Substitutions in an Antibody Fv Binding a Weaselvirus Protein

The target is the helix-turn-helix DNA binding domain protein from Weaselvirus, and the sequence used may be one domain of it.

Target sequence: MDKLKVERSYSYGRHTFVWDETVLLKRSTIDRWVRRWRARAKEDAFTFVQDNRNADGIGSVELHYYFHGVPNARRMDIMEAG

Starting antibody, the first reference, with each chain numbered sequentially from its own first residue: VH: QVQLLQGGAGLLKPSETLSLTCAVYGGSLSDYNWSWIRQPPGKGLEWIGEILPSGRTYYNPSLESRISISVDTSKNQVFLRVRFVTAADTAVYFCSGGRARSPDSAALAIWGQGTMVTVSS VL: DIVMTQSPLSLPVTPGEPASISCRSSQSLLVFEDLNLLVWYLQKPGQAPHLLIYLGSNRFSGVPGRFSGSGSGTDFTLKISRVEVEDVGVYYCMQASDDTSTFGQGTKLEIK

This is the structural model for those sequences.
């Protein structure tokens, strides 16, 4: 299986919340989540995706958006499966 | 288990600088946000500020002009300085830590024993 | 700045009975659609505070199941289903939703 290790985190101001331990996800699952995030960004001028993955799909992807006037970020850190 | 051991001044005169130390045992400074909290005798808790692993600081606006929080990674220590103290700064001072990357990262999970600081009138 | 208001400030209770402590913030503490940046602490006599509840409702590791947190936005409640003698002390709520943290005034829980 073409799986990668993913750590998900949520950032708000001075805080970083890490809800899940690192999980193994298929590359296709990661790509599907990024597509959903890009779709949200097309619907809202203040929402954007920052995709810093390399050619091997390793790196980070962030979704930045507002909720009730407060800036939020969701982040995946994507690493080789050991 | 991470333990915090506090040290520093106990009795000060007005206008002096309060300097407090928090030594961290059993853990790395970079895994935590470090905070200082004070409690005047018989009164409630007041948040002073915090320092993140990046070195970025956040301070209580009412104290910001007089305080600094810093770390020494080689000694695994956190510091508080409060300049130009007055009797109003008399309090027990606590250092505290919250895990920088966790579900409880906004909470203060680890506390030092407290240091009593008295500023004479 | 966000103001945190606790009530009551003094709470005499009989062991075995429930207790309820209210905390209200001057601004909403809700972020990420469902996270409330509200924390509860207990300071037992002669001790430093210790963490009870984070994010409004999550019990910290090792905290007895009789403690529960609820509420959202601006209104929060800490409940103790059956008070024990070891629960005496001062309970503080704290907001952490902006660049500062702010404690409520504290609620002193006493055995009557």
């Amino acid at each position: 299986m073409d799986k990668l290790k993913v750590e998900r985190s949520y950032s708000y101001g001075r805080h970083t919340f890490v809800w899940d331990e690192t999980v193994l996800l298929k590359r296709s699952t990661i790509d599907r989540w990024v597509r959903r995030w890009r779709a949200r960004a097309k619907e809202d001028a203040f929402t954007f995706v920052q995709d810093n993955r390399n050619a091997d799909g390793i790196g980070s992807v962030e979704l930045h958006y507002y909720f009730h006037g407060v800036p939020n970020a969701r982040r995946m850190d994507i690493m080789e499966a050991g | 288990q991470v333990q915090l051991l506090q040290g520093g001044a106990g009795l000060l005169k007005p206008s002096e600088t309060l300097s407090l130390t928090c030594a961290v045992y059993g853990g790395s400074l970079s895994d935590y946000n470090w905070s200082w909290i004070r409690q005047p005798p018989g009164k409630g808790l007041e948040w002073i500020g915090e320092i993140l692993p990046s070195g970025r600081t956040y301070y209580n606006p009412s104290l910001e002009s007089r305080i600094s929080i810093s770390v020494d990674t080689s000694k695994n220590q956190v510091f508080l300085r409060v300049r130009f103290v007055t009797a109003a700064d008399t309090a027990v001072y606590f250092c505290s830590g919250g895990r920088a990357r966790s579900p409880d990262s906004a909470a203060l999970a680890i506390w030092g024993q407290g240091t009593m600081v008295t500023v004479s009138s | 700045d966000i103001v945190m208001t606790q009530s009551p400030l003094s709470l005499p209770v009989t062991p075995g009975e429930p207790a309820s402590i209210s905390c209200r913030s001057s601004q909403s503490l809700l972020v990420f659609e469902d996270l409330n940046l509200l924390v509860w602490y207990l300071q037992k006599p002669g001790q430093a505070p210790h963490l009870l509840i984070y994010l409004g409702s999550n019990r910290f590791s090792g905290v007895p199941g009789r403690f529960s947190g609820s509420g959202s936005g601006t209104d929060f409640t800490l409940k103790i289903s059956r008070v024990e003698v070891e629960d005496v002390g001062v309970y503080y709520c704290m907001q952490a939703s902006d660049d500062t943290s702010t404690f409520g005034q504290g609620t002193k829980l006493e055995i009557k």

Every structure and every outcome below is a model's computed opinion of the interface; nothing was measured in a laboratory.

The first design carried heavy-chain L52F + R101K. Leu52, in CDR-H2, packed on the target's Arg14, a loop residue. Arg101, in CDR-H3, formed a salt bridge with target Glu7 and packed on Thr16 and Val18. The predicted effect was negative, so the reference stayed as it was. Neither new side chain was placed confidently. Lysine keeps arginine's positive charge but has a smaller charged group, which may have held Glu7 less well; the pair was not separated, so Phe52 may share the blame.

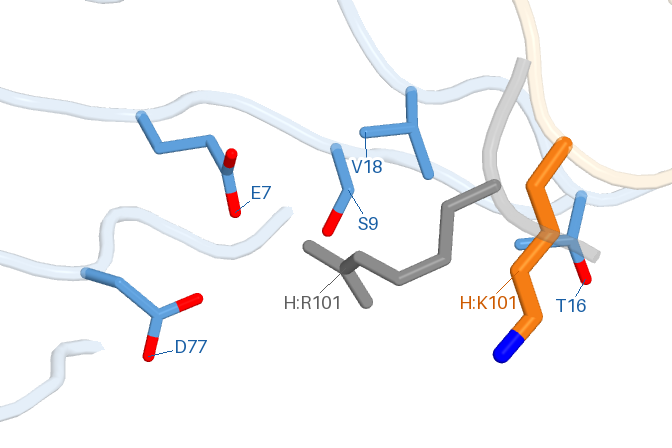
Heavy-chain R101K near target Glu7, Ser9, Thr16, Val18 and Asp77, with the old side chain in gray, the new one in orange and the target's residues in blue. Throughout, dashed lines are the polar contacts of just the one model drawn; the text goes by what most predictions agree on, which may be fewer bonds.

The next design combined heavy-chain P103Y with light-chain L55R. Pro103, in CDR-H3, packed on target Val18 and Trp19, while Leu55, in CDR-L2, packed on Phe17. The model saw essentially no change, and the reference was kept. Tyr103 still packed on Trp19, and its backbone now hydrogen-bonded with that of Val18. Arg55 found no steady partner, plausibly because a charged side chain has little to gain from the nonpolar Phe17.

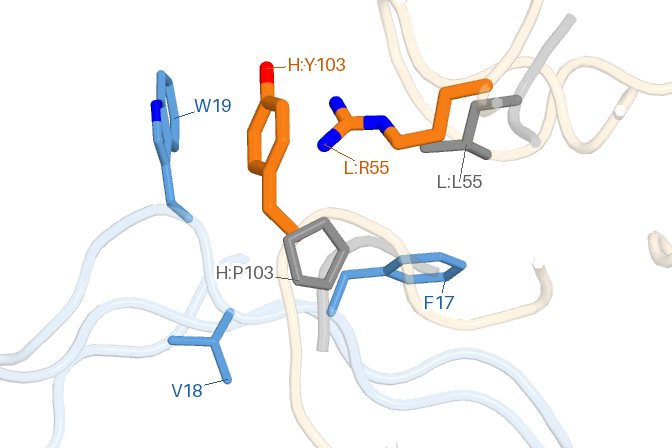
Heavy-chain P103Y and light-chain L55R near target Phe17, Val18 and Trp19.

Three substitutions came together next: heavy-chain Y58D with light-chain L55E + D98L. Tyr58, in CDR-H2, packed on target Arg14; Leu55 packed on Phe17; and Asp98, in CDR-L3, gave Arg14 a hydrogen bond from its backbone. This design was predicted to destabilize the complex, and the reference did not change. None of the three new residues had a reliable position, so the contacts cannot say which one did the harm. One possibility is that a negative charge at position 55 sat poorly against Phe17.

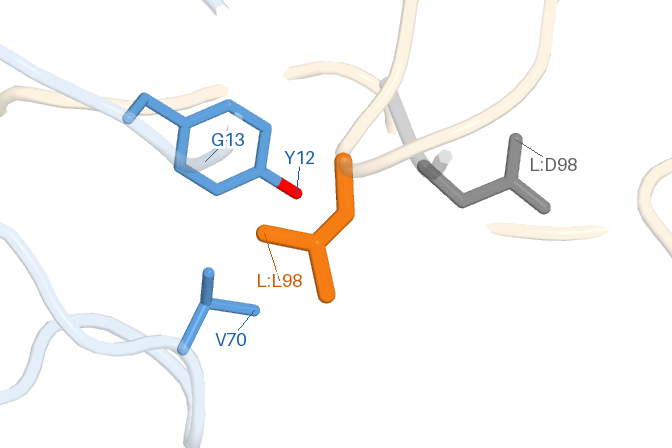
Light-chain D98L near target Tyr12, Gly13 and Val70.

Position 98 changed again in the following design, heavy-chain D104Y + light-chain D98E. Asp104, in CDR-H3, had no steady contact with the target, and Asp98 offered only its backbone hydrogen bond to Arg14. The predicted effect was positive, and this design became the new reference. Tyr104 still touched nothing steadily. Glu98 packed on target Tyr12 and hydrogen-bonded to it, while keeping a backbone pairing with Arg14. Glutamate is one carbon-length longer than aspartate, which may explain the added reach, although the two substitutions were never tested apart.

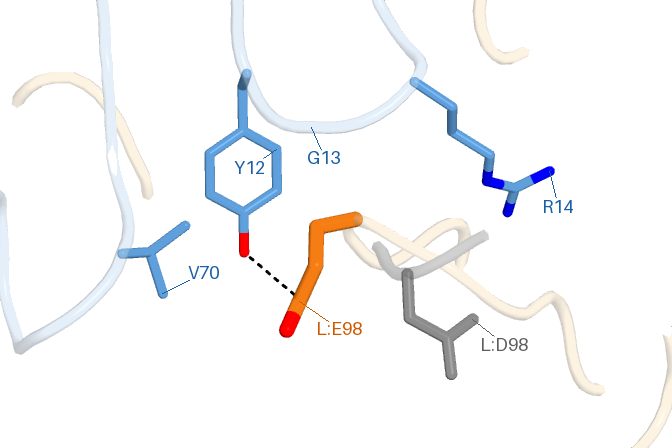
Light-chain D98E near target Tyr12, Gly13, Arg14 and Val70.

From this reference came heavy-chain S105G + A107G with light-chain E98S. Ser105, in CDR-H3, hydrogen-bonded through its side chain to the backbone of target Thr16. Ala107 had no steady contact, and Glu98 held Tyr12 and Arg14 as just described. The complex was predicted to be less stable, so the reference remained. Gly105, with no side chain to offer, lost the bond to Thr16 and only grazed Phe17. Ser98 kept a backbone hydrogen bond to Arg14 but was probably too short to hold Tyr12. Either loss could have contributed.

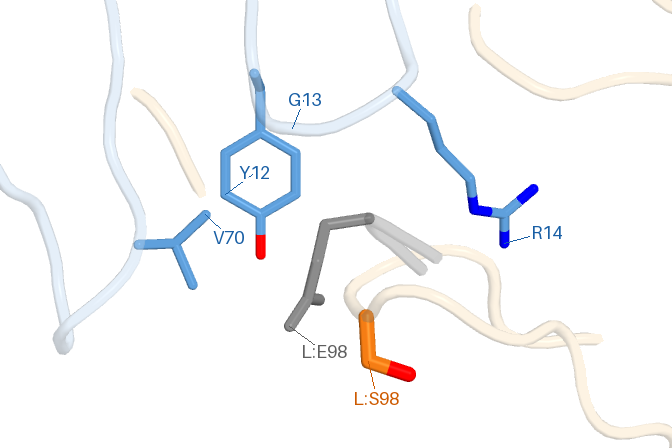
Light-chain E98S near target Tyr12, Gly13, Arg14 and Val70.

The next design made two light-chain substitutions, L37K + L55Q. Leu37, in CDR-L1, packed on target Tyr12 and Phe17, and Leu55 also packed on Phe17. A strongly negative effect was predicted, and the reference was untouched. Neither new side chain could be located with confidence. Both changes put polar groups where leucines had met aromatic residues, a likely mismatch, but their shares cannot be divided.

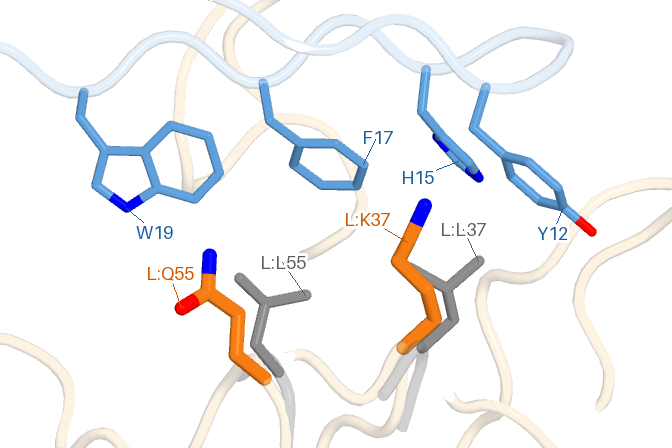
Light-chain L37K and L55Q near target Tyr12, His15, Phe17 and Trp19, with the variant laid onto the earlier design's pose.

Heavy-chain Y58S + light-chain L35A trimmed two side chains. Tyr58 packed on target Arg14; Leu35, in CDR-L1, packed on Tyr10 and Trp19. The prediction was neutral, and the reference carried on. Ser58 made only slight contact with Arg14, and Ala35 had no steady contact. Elsewhere, heavy-chain Glu50 packed on Arg14 and light-chain Phe32 on Phe17, which may have offset what was lost.

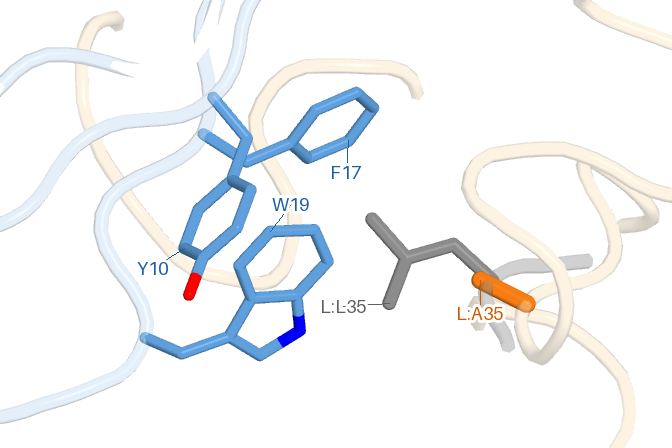
Light-chain L35A near target Tyr10, Phe17 and Trp19.

Then came heavy-chain A106S with light-chain F32Q + L35F. Ala106, in CDR-H3, packed on target His15 and Phe17. Phe32, in CDR-L1, packed on Tyr10, Ser11, Tyr12 and Asn72, and Leu35 on Tyr10 and Trp19. This design was predicted to stabilize the complex and took over as the reference. Ser106 kept the contacts of Ala106. Gln32 hydrogen-bonded to Tyr10, Tyr65, Asn72 and Arg74 and packed on Tyr10 and Phe67. Phe35 added Phe17 to its partners, as a larger aromatic ring plausibly could. The gain belongs to the set, since no single substitution was isolated.

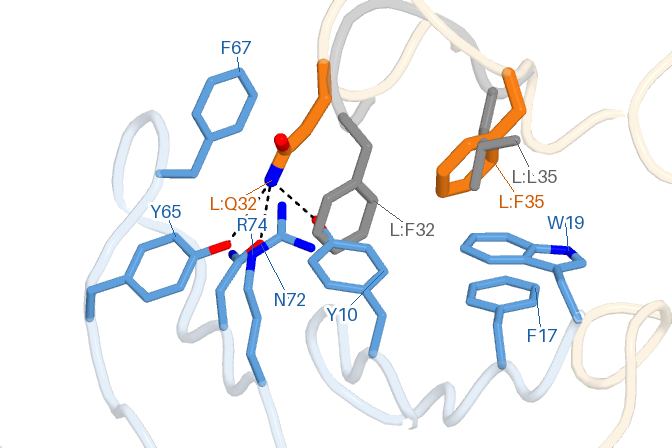
Light-chain F32Q and L35F near target Tyr10, Phe17, Trp19, Tyr65, Phe67, Asn72 and Arg74, with the old binder laid onto the new pose.

A single substitution followed, heavy-chain S102G. Ser102, in CDR-H3, paired backbone to backbone with target Val18, which lies in a strand. The predicted effect was negative, and the reference held. Gly102 lost that hydrogen bond and made only faint contact with Thr16, Phe17 and Val18. Glycine's extra flexibility may have made the pairing harder to keep, and here the result can be assigned to the one substitution.

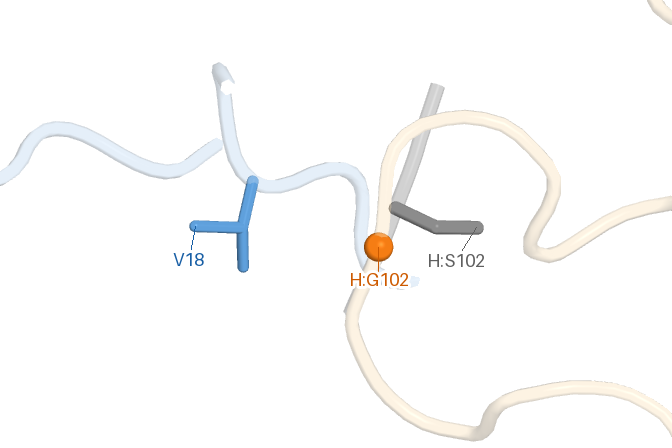
Heavy-chain S102G near target Val18.

Heavy-chain P103G + S105G joined light-chain F35Y in the next design. Pro103 packed on target Trp19, Ser105 hydrogen-bonded to the backbone of Thr16 and packed on Phe17, and Phe35 packed on Tyr10, Phe17 and Trp19. The model predicted a large loss of stability, leaving the reference in place. Both glycines made only weak contact, as expected once their side chains were gone. Tyr35 kept Tyr10 and Phe17 but lost Trp19. How much each change cost is unknown.

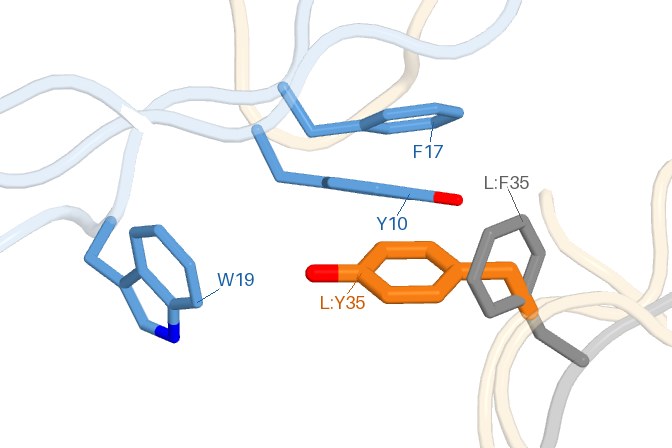
Light-chain F35Y near target Tyr10, Phe17 and Trp19.

Next were heavy-chain L52A and light-chain L37I. Leu52 packed on target Arg14, and Leu37 on Tyr12 and His15. The complex was predicted to be destabilized, so the reference stayed. Ala52, probably too small to reach Arg14, had no steady contact. Ile37 still packed on Tyr12 and exchanged His15 for Phe17, so the contacts point more toward position 52, without proving it.

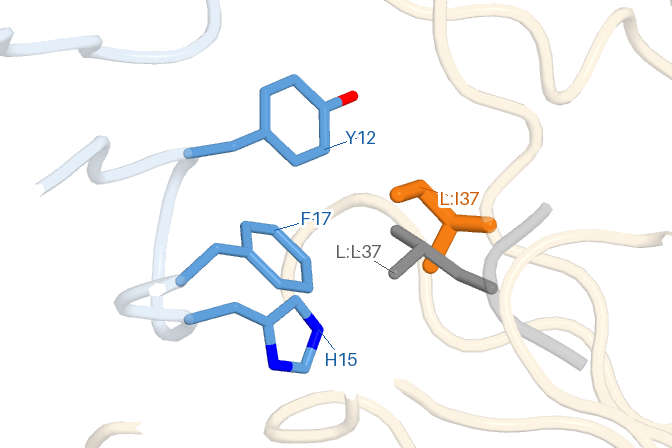
Light-chain L37I near target Tyr12, His15 and Phe17.

Heavy-chain A100I + S102K altered two neighbors in CDR-H3. Ala100 made only marginal contact with target Thr16, and Ser102 held its backbone pairing with Val18. The predicted effect was severely negative, and the reference was retained. Ile100 did pack on Thr16, but Lys102 had no steady contact, and neighboring Arg101 lost its salt bridges with Glu7 and Asp77. A long, positively charged side chain may have disturbed this stretch, though Ile100 cannot be cleared.

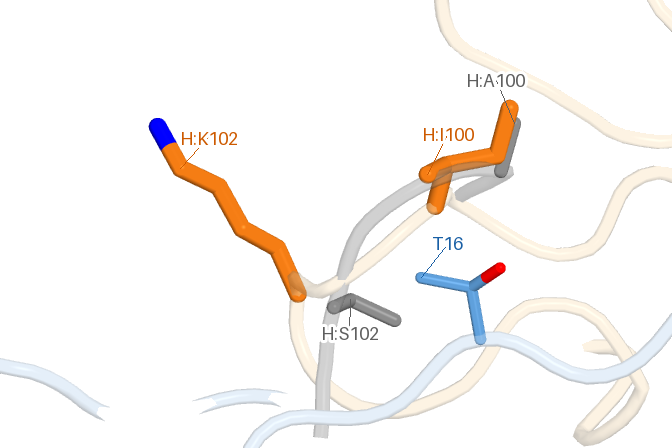
Heavy-chain A100I and S102K near target Thr16, with the old binder laid onto the new pose.

Light-chain Q32P was tested alone. Gln32 hydrogen-bonded to target Tyr10, Tyr65, Asn72 and Arg74 and packed on Tyr10 and Phe67. The substitution was predicted to stabilize the complex, and it was carried forward in a new reference. Pro32 gave up those hydrogen bonds and packed on Tyr12, Tyr65 and Phe67. Nearby, light-chain Glu33 gained a hydrogen bond to Tyr65. Proline's compact, rigid, nonpolar ring seems to suit this largely aromatic patch.

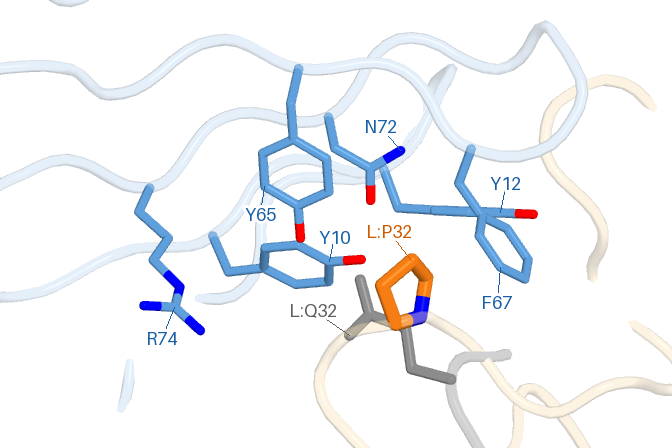
Light-chain Q32P near target Tyr10, Tyr12, Tyr65, Phe67, Asn72 and Arg74.

The following design paired heavy-chain S106A with light-chain P32F + E98Y. Ser106 packed on target His15 and Phe17, Pro32 on Tyr12, Tyr65 and Phe67, and Glu98 on Tyr12 and Val70, with a backbone pairing to Arg14. The prediction was unfavorable, and the reference stood. Ala106 and Tyr98 kept the contacts of the residues they replaced. Phe32 shifted to Tyr10, Ser11, Tyr12 and Asn72, with a backbone hydrogen bond to Arg74. Its larger ring may have fitted less well, but the design did not isolate it.

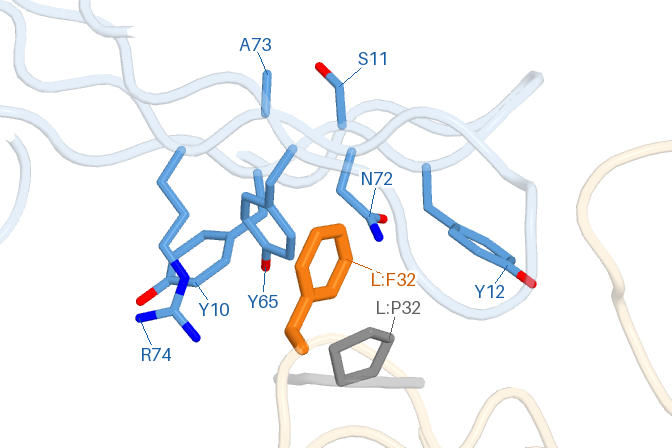
Light-chain P32F near target Tyr10, Ser11, Tyr12, Tyr65, Asn72, Ala73 and Arg74.

Heavy-chain E50D + light-chain P32V came next. Glu50, in CDR-H2, packed on target Arg14 and formed a salt bridge with it; Pro32 packed on Tyr12, Tyr65 and Phe67. The model predicted a severe loss of stability, and the reference was not replaced. Asp50 kept the salt bridge but not the packing, as a shorter acid might. Val32 kept only Phe67. Both positions lost contact, so the cost cannot be assigned to either.

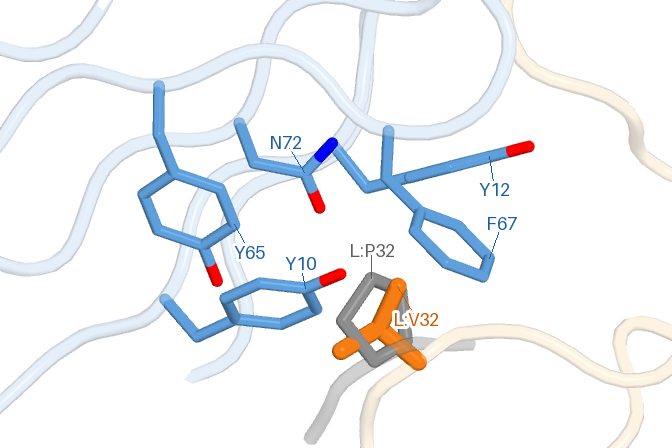
Light-chain P32V near target Tyr10, Tyr12, Tyr65, Phe67 and Asn72.

The best design overall was therefore the one reached with Q32P. It carries heavy-chain D104Y + A106S and light-chain F32P + L35F + D98E relative to the start, and is predicted to be far better than it, with moderate confidence in the modelled interface.

Final sequence: VH: QVQLLQGGAGLLKPSETLSLTCAVYGGSLSDYNWSWIRQPPGKGLEWIGEILPSGRTYYNPSLESRISISVDTSKNQVFLRVRFVTAADTAVYFCSGGRARSPYSSALAIWGQGTMVTVSS VL: DIVMTQSPLSLPVTPGEPASISCRSSQSLLVPEDFNLLVWYLQKPGQAPHLLIYLGSNRFSGVPGRFSGSGSGTDFTLKISRVEVEDVGVYYCMQASEDTSTFGQGTKLEIK

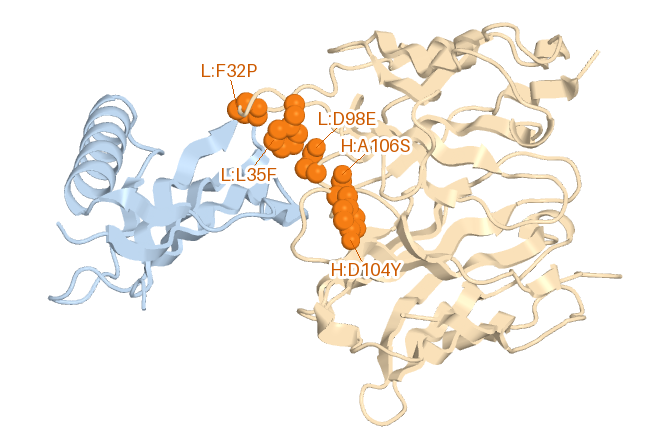
The whole final complex, with the target in pale blue, the binder in pale orange and the side chains that differ from the start as orange spheres.

Taken together, the predictions favor a binder that treats this target as three neighboring surfaces. Around target Arg14, they favor an acid at heavy-chain 50, preferably glutamate, supported by leucine at 52; Tyr58 also packs there, but serine was tolerated in a neutral pair. Along the strand from His15 to Val18, they favor keeping heavy-chain Ser102, whose replacement by glycine alone was unfavorable, and Ser105, whose side chain reaches the backbone of Thr16. Arg101 adds a salt bridge with Glu7. Glycine in this loop is best avoided.

Across the aromatic patch, the predictions favor nonpolar side chains of the right shape: proline at light-chain 32, phenylalanine at 35 and leucine at 37. Proline at 32 has the clearest support, having improved on glutamine by itself, while phenylalanine and valine there appeared only in unfavorable combinations. Position 55 is best left as leucine, since arginine was merely neutral in its pair and glutamate and glutamine appeared in worse designs. At light-chain 98, glutamate is favored over the alternatives tried, although every test there included other substitutions. That doubt extends to most positions, where single substitutions would be the natural next check.